User: The target is a YbjN domain-containing protein from Cyanophyceae: MDVAFPELTDYTNPMDDVETVISSLAEPDSAQVSHLDQGYLWRFRYGTAEIYVQMTGVSPDDTFTVWSSVLKLPVQGQTELYQQLLELNWATTMEARFAILNQEVVVVGTRSLLGLDPFEIARMITIAASLADLYDGELQMKFPAAG
The starting minibinder is: DDDDDDDSDDDAEDREDFREFIRLFFDIFVKKRLNQISSENLSKLLKKFKKLYKKLKKKFKKKKSKRGKFMLFLLKLFFGILFDFLFKI

Here is the predicted structure of the unmutated complex.
Amino acid sequence: MDVAFPELTDYTNPMDDVETVISSLAEPDSAQVSHLDQGYLWRFRYGTAEIYVQMTGVSPDDTFTVWSSVLKLPVQGQTELYQQLLELNWATTMEARFAILNQEVVVVGTRSLLGLDPFEIARMITIAASLADLYDGELQMKFPAAG
Amino acid sequence: DDDDDDDSDDDAEDREDFREFIRLFFDIFVKKRLNQISSENLSKLLKKFKKLYKKLKKKFKKKKSKRGKFMLFLLKLFFGILFDFLFKI
């Protein structure tokens, strides 16, 4: 019962790879994990940004999503903001993108678990976290709240 | 090499250096894609980027942990992406 099979299965499980990347990137003592239904939600800080990583389950049809909220709406200059976000999506975001969710600008990357390997996990988390850290302060200073 | 104190276990400094490495990556990548950087300024930023790459590579190469292997992979990945982008377009 020393759980050789669960531990062996966990060694090939993307959860372990996610936790390794997070432990490498996160501010000290900022990382948490929760179980959500059939999946998992990690939260950690990277520089100034709060980063979430979610898996909806553990099967190939489940999704892997990394995201971070970088600006709350409404803001002054929203037309200019939206144009800038579209330009950034072309220029900088690689596999991630800026988007709007529930009155917040977010950076998000998502894909299925099918074929997801440790290097792609590391790449996706690093890209999204880095974009959030790089742009959250800049966007907030440039586009202050509208009241 | 008497600078073996590169084995410094100051994880905070390493995290800050890594964030700066990635910041330089995106600064160069974005400016080049937008055609907003001179050859002279590109060379200056690339020199800083290469210097930080070498510093971090040396530090992470000494770490045998799973974390060290992932960080070394990330360094090589972003270094390779940028050079392929600059020289294969």
């Amino acid at each position: 019962m020393d759980v050789a099979f669960p531990e062996l299965t966990d060694y090939t499980n993307p959860m372990d790879d996610v936790e390794t990347v997070i432990s490498s990137l996160a501010e000290p003592d900022s990382a948490q994990v929760s179980h959500l239904d059939q999946g998992y939600l990690w939260r950690f800080r990277y520089g100034t940004a709060e980063i979430y990583v979610q898996m909806t389950g553990v099967s190939p049809d489940d999704t892997f999503t990394v995201w971070s909220s970088v600006l709350k709406l409404p803001v002054q200059g929203q037309t200019e903001l939206y144009q800038q976000l579209l330009e950034l999506n072309w220029a900088t975001t690689m596999e991630a993108r800026f988007a709007i969710l529930n009155q917040e600008v977010v950076v998000v990357g998502t894909r299925s678990l099918l074929g997801l390997d440790p290097f792609e996990i590391a790449r996706m988390i690093t890209i999204a976290a880095s974009l959030a850290d790089l742009y959250d302060g800049e966007l907030q200073m440039k586009f202050p709240a509208a009241g | 090499d008497d600078d073996d104190d590169d084995d410094s276990d100051d994880d905070a400094e390493d995290r800050e250096d890594f964030r700066e490495f990635i910041r330089l990556f995106f600064d160069i990548f974005v400016k080049k894609r937008l055609n907003q950087i001179s050859s002279e300024n590109l060379s200056k930023l690339l020199k800083k980027f290469k210097k930080l790459y070498k510093k971090l590579k040396k530090k992470f190469k000494k770490k045998k942990s799973k974390r060290g292997k992932f960080m070394l992979f990330l360094l090589k990945l972003f270094f390779g992406i940028l050079f392929d982008f600059l020289f294969k377009i």
Where do they meet?

Reply: Binder helices 1 and 3 lie against a mostly helical surface that includes target residues T20 to E27, W90 to M94 and F119 to L134. All structures and binding effects here are computed predictions, not experimental measurements. Each design changes the parent, the best binder so far.

User: What happens with I to T at position 22 and F to Y at 29?

Reply: In helix 1, I22 grazes target T126 and S130, while F29 packs against T92 and M94. Predicted affinity is essentially unchanged, so the parent stays. T22 makes only glancing contact, and Y29 keeps the ring's packing, apparently gaining little from its hydroxyl.

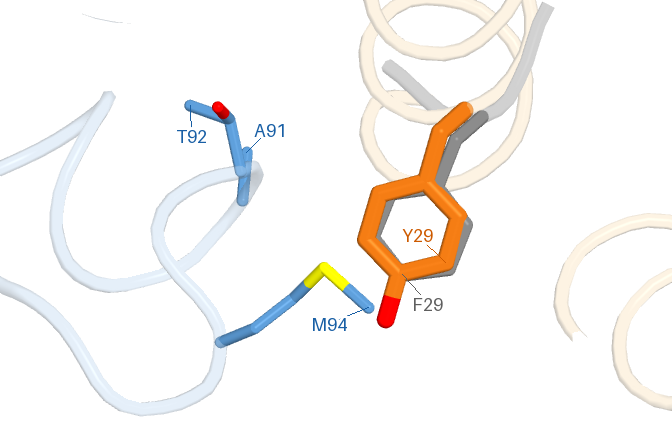
F to Y at position 29 near target A91, T92 and M94, with the old side chain gray, the new one orange and target residues blue. Throughout, dashed lines are the polar contacts of just the one model drawn; a bond that most other predictions lack is treated as absent in the text.

User: And R to E at 15 with F to L at 25?

Reply: In helix 1, R15 brushes target S24 to A26 and P28, and F25 rests on M94. The pair is expected to hurt. E15 has no stable contact and L25 hardly reaches M94, so both may be too short.

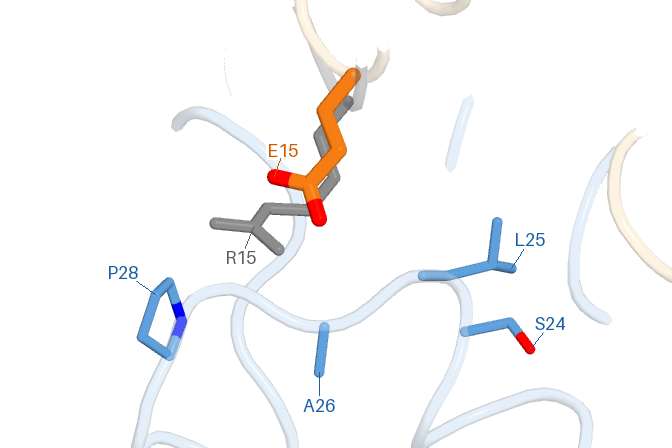
R to E at position 15, with target S24, L25, A26 and P28.

User: What about R to I at 19 and F to P at 25?

Reply: R19, also in helix 1, forms a salt bridge with target E27 and lies against Y46 and G47; F25 covers M94. Predicted affinity decreases sharply. No reliable pose emerges, so new contacts are unknown, but isoleucine cannot form the bridge and proline probably disrupts the helix.

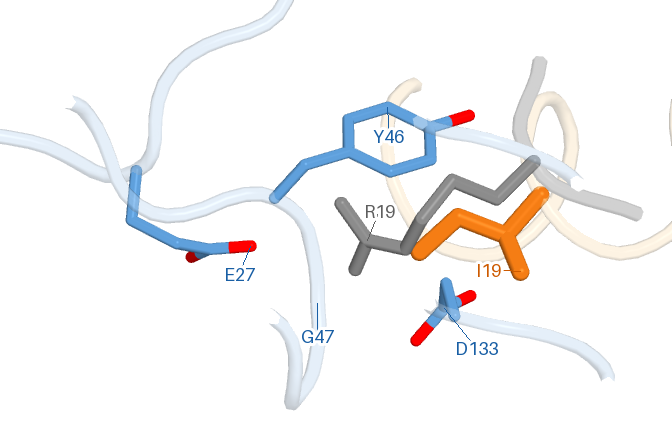
R to I at position 19, with target E27, Y46, G47 and D133.

User: Consider F to L at 29 and F to N at 78.

Reply: F29 contacts target T92 and M94, and F78, in helix 3, covers T126 and I127. This design is predicted to diminish binding. L29 trades M94 for A91, while the small, polar N78 only skims its partners, likely sacrificing hydrophobic burial.

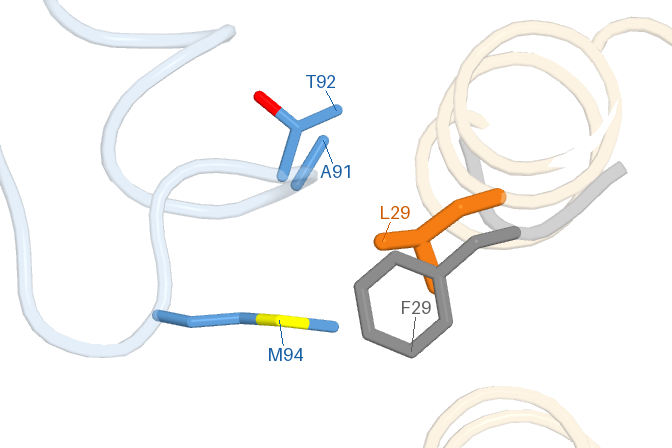
F to L at position 29, with target A91, T92 and M94.

User: How about R to M at 19 and R to A at 33?

Reply: R19 pairs with target E27, and R33 packs on W90 and A91 and hydrogen-bonds to their backbone. Predicted affinity decreases. M19 retains only Y46 and A33 only A91, so lost polar bonds are a plausible cause.

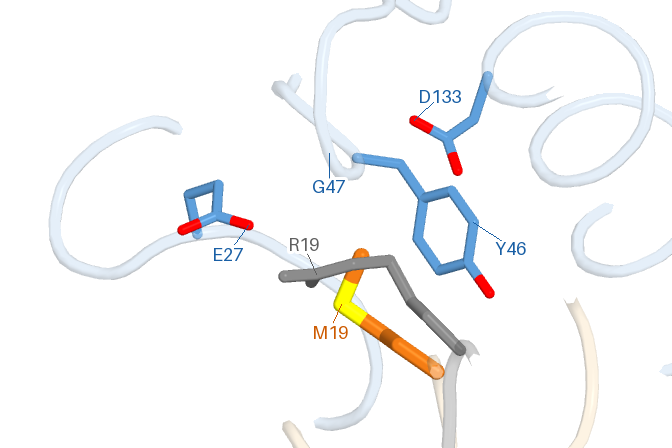
R to M at position 19, with target E27, Y46, G47 and D133.

User: And F to R at 29 with L to M at 77?

Reply: F29 sits on target T92 and M94, and L77, in helix 3, on R123. The pair is predicted to boost binding and becomes the parent. R29 hydrogen-bonds to the backbone of target A91, replacing R33 there, while M77 keeps R123. Arginine's reach may suit this loop, though either change could be responsible.

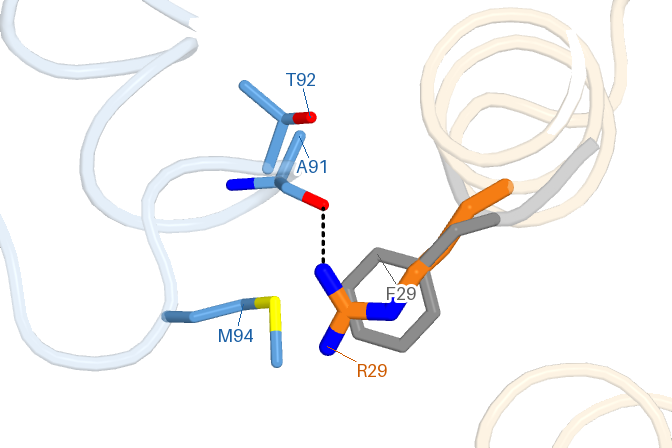
F to R at position 29, with target A91, T92 and M94.

User: What does F to Y at both 73 and 78 do?

Reply: In helix 3, F73 meets target F119, and F78 meets T126 and I127. The changes are expected to hurt. Y73 keeps its partner but Y78 loses I127, suggesting that a hydroxyl fits poorly there.

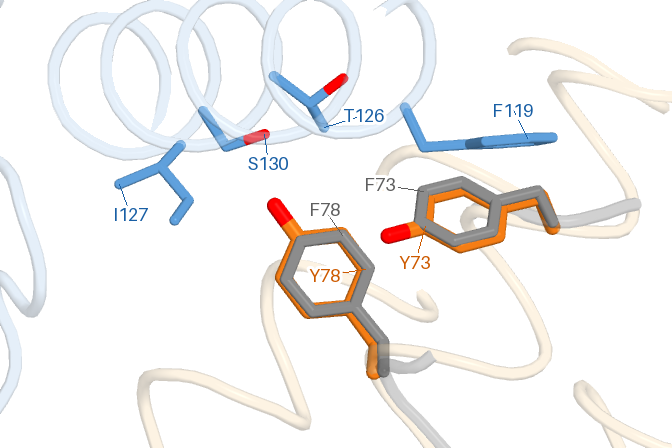
F to Y at positions 78 and 73, with target F119, T126, I127 and S130.

User: What about K to L at 66 and F to D at 70?

Reply: In helix 3, K66 forms salt bridges with target D16 and D17; F70 packs against D17, T20, V21, P118 and F119. Predicted affinity decreases steeply. L66 loses steady contact, D70 hydrogen-bonds to S24 instead, and neighboring packing loosens. Putting a carboxylate by a partly hydrophobic, partly acidic patch is probably costly.

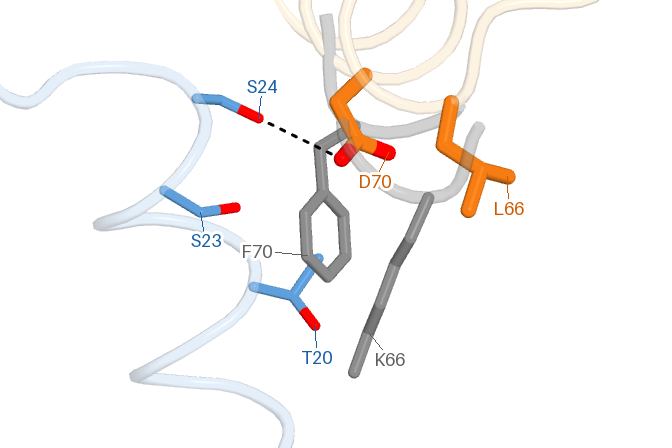
F to D at position 70 and K to L at 66, with the old binder overlaid on the new pose beside target T20, S23 and S24.

User: Consider D to K at 27 and F to V at 70.

Reply: D27, in helix 1, has no lasting contact, while F70 occupies that patch around target V21. Predicted affinity increases, and both changes carry forward. K27 reaches target L134, and V70 settles against F5 and S24. Binder R23 regains a salt bridge with target D133, although K66 loses its bridges. Lysine may complement the nearby acidic surface, and position 70 seems not to need a ring.

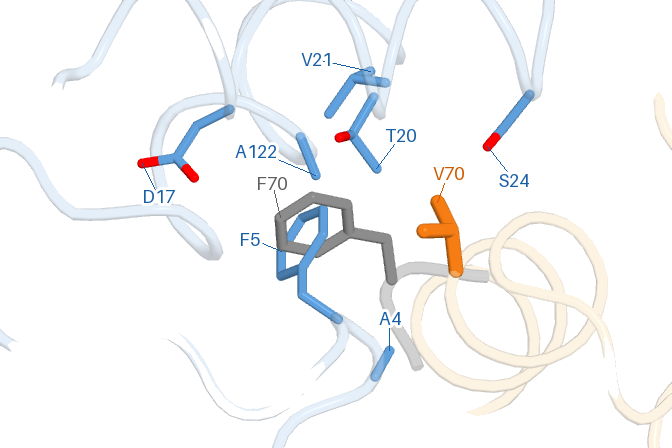
F to V at position 70, with target A4, F5, D17, T20, V21, S24 and A122.

User: And R to V at 15 with R to F at 33?

Reply: R15 now hydrogen-bonds to the backbone of target A26, and R33 to that of W90. This design is predicted to diminish binding greatly. V15 merely brushes S24 and L25, while F33 still packs on W90 and A91. Neither side chain can donate a hydrogen bond, which likely matters.

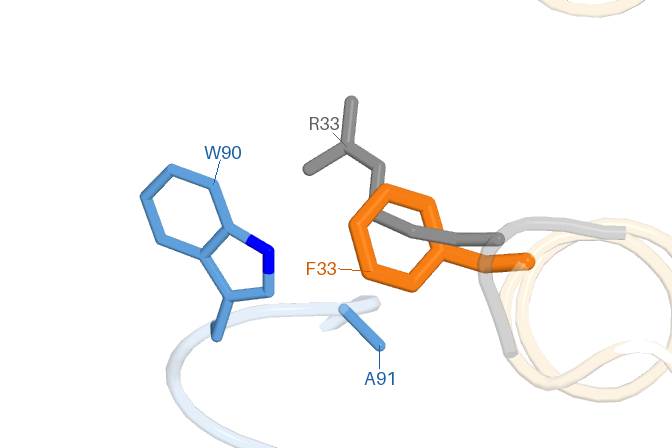
R to F at position 33, with target W90 and A91.

User: How about L to F at both 34 and 74?

Reply: L34 touches target A91, and L74 touches A122. The pair is expected to hurt badly. F34 adds target E87 and F74 adds V21 and L25, yet binder F26 loses I127, S130 and its backbone bond to T92. The extra bulk may unseat the binder.

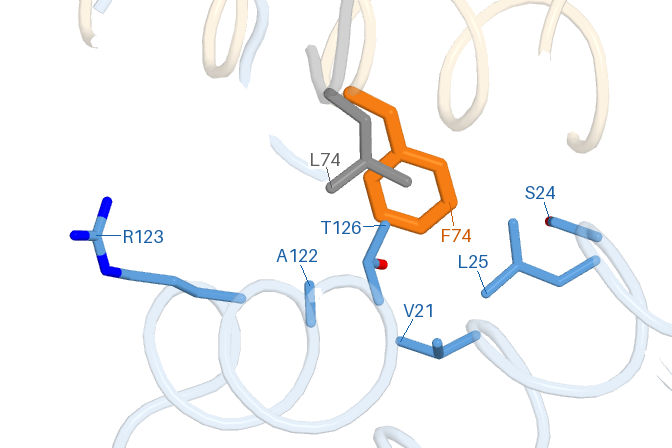
L to F at position 74, with target V21, S24, L25, A122, R123 and T126.

User: What happens with R to A at 29 and F to L at 85?

Reply: In this parent R29 packs on target T92 and M94; F85 has no persistent contact. Predicted affinity decreases. Neither new residue holds the target, so losing the long side chain at 29 is the likelier cause.

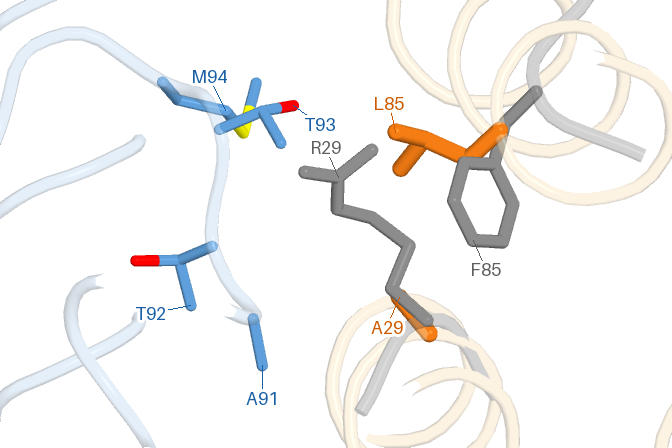
R to A at position 29 and F to L at 85, with target A91, T92, T93 and M94.

User: And F to V at 26 with R to I at 67?

Reply: F26 nestles among target T92, I127, S130 and L131, while R67 hydrogen-bonds to the backbone of S24. These changes are predicted to diminish binding. V26 gains L134 but loses I127 and S130, perhaps underfilling the space, and I67 packs on S23 and S24 without the bond.

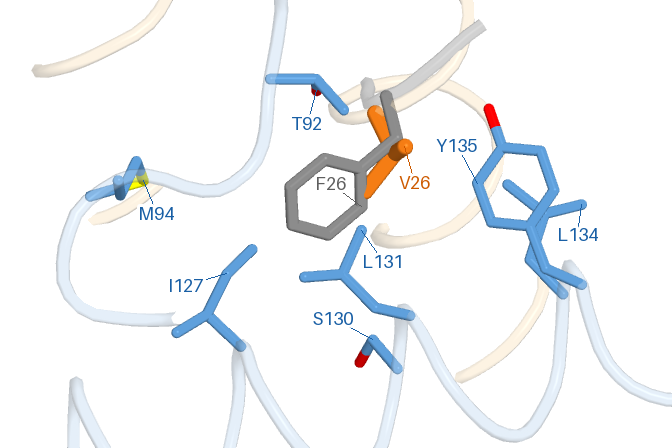
F to V at position 26, with target T92, M94, I127, S130, L131, L134 and Y135.

User: Consider F to L at 18 and R to E at 19.

Reply: F18 rests on target T126, and R19 bridges to E27. A large decrease in affinity is predicted. L18 only grazes target L25, and E19 puts a negative charge beside E27, probably turning attraction into repulsion.

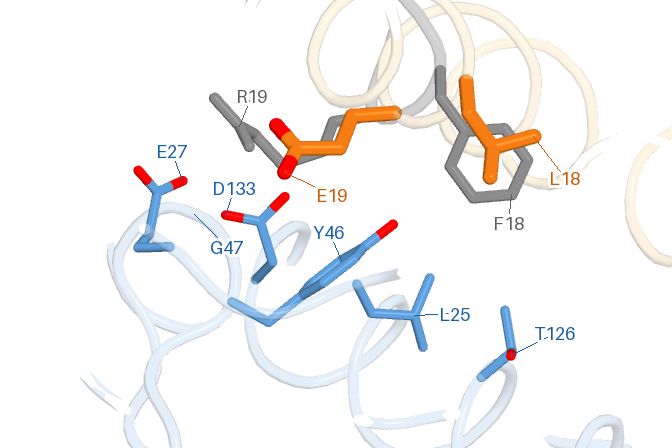
R to E at position 19 and F to L at 18, with target L25, E27, Y46, G47, T126 and D133.

User: What about I to M at 22 and V to E at 30?

Reply: I22 contacts target S130, and V30 contacts A91 and T92. The pair is expected to help and becomes the parent. M22 adds T126, while E30 packs against L88, T92 and Y135, hydrogen-bonding to Y135 and, through a backbone contact, to T92. Together these gains seem to outweigh E30's closeness to the like-charged target E138.

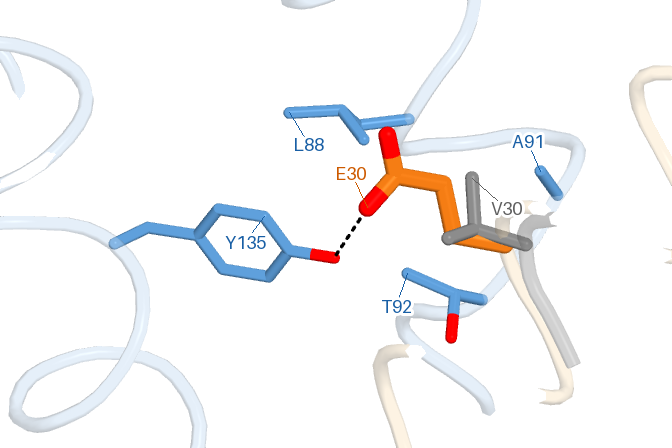
V to E at position 30, with target L88, A91, T92 and Y135.

User: And F to N at 18 with R to F at 19?

Reply: F18 packs on target L25 and T126, and R19 pairs with E27. Predicted affinity decreases markedly. N18 scarcely touches the target, while F19 lies against E27, Y46 and G47 without a salt bridge. Lost packing and charge pairing probably both contribute.

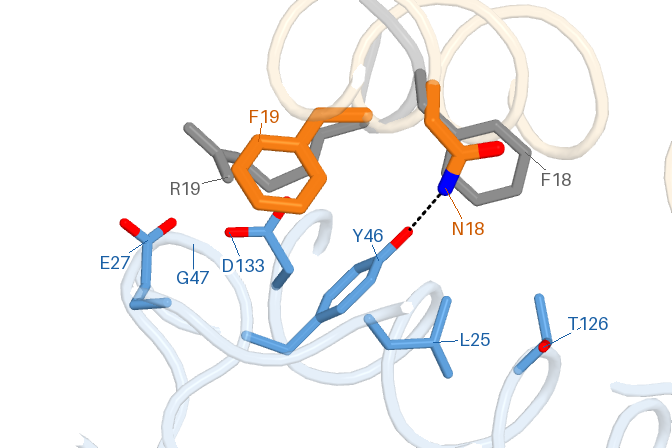
R to F at position 19 and F to N at 18, with target L25, E27, Y46, G47, T126 and D133.

User: Which design is best overall, and what does this target want?

Reply: The best carries M22, K27, R29, E30, V70 and M77, and is predicted to bind far better than the start, with a confidently modelled interface: DDDDDDDSDDDAEDREDFREFMRLFFKIREKKRLNQISSENLSKLLKKFKKLYKKLKKKFKKKKSKRGKVMLFLLKMFFGILFDFLFKI

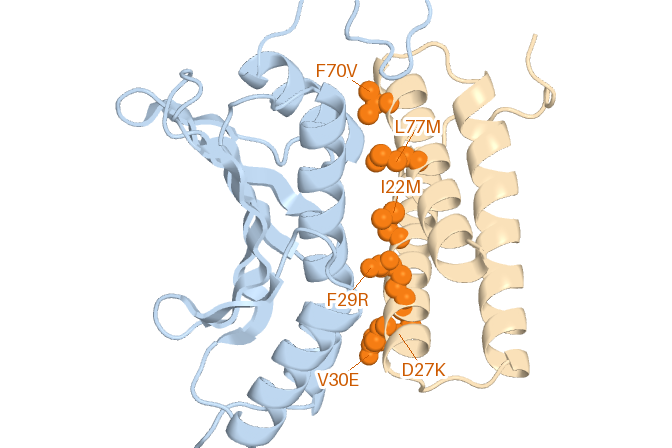
The final complex, with the target pale blue, the binder pale orange and side chains that differ from the start as orange spheres.

Because changes come in pairs, individual credit is inferred. The predictions favor a hydrophobic center, with binder F18, F26 and F78 against target L25, T126, I127 and L131, F25 on M94, and M22 alongside. Around it, they favor binder R19, R23 and K27 facing target E27, D133 and E138, and binder R15, R33 and R67 within reach of exposed backbone. Position 29 suits a long side chain, 30 a glutamate reaching target Y135, and 70 can be a small hydrophobe.

They argue against replacing R19, shrinking the central rings, adding polar groups at 78, enlarging 34 and 74 together, or introducing aspartate at 70 or proline at 25.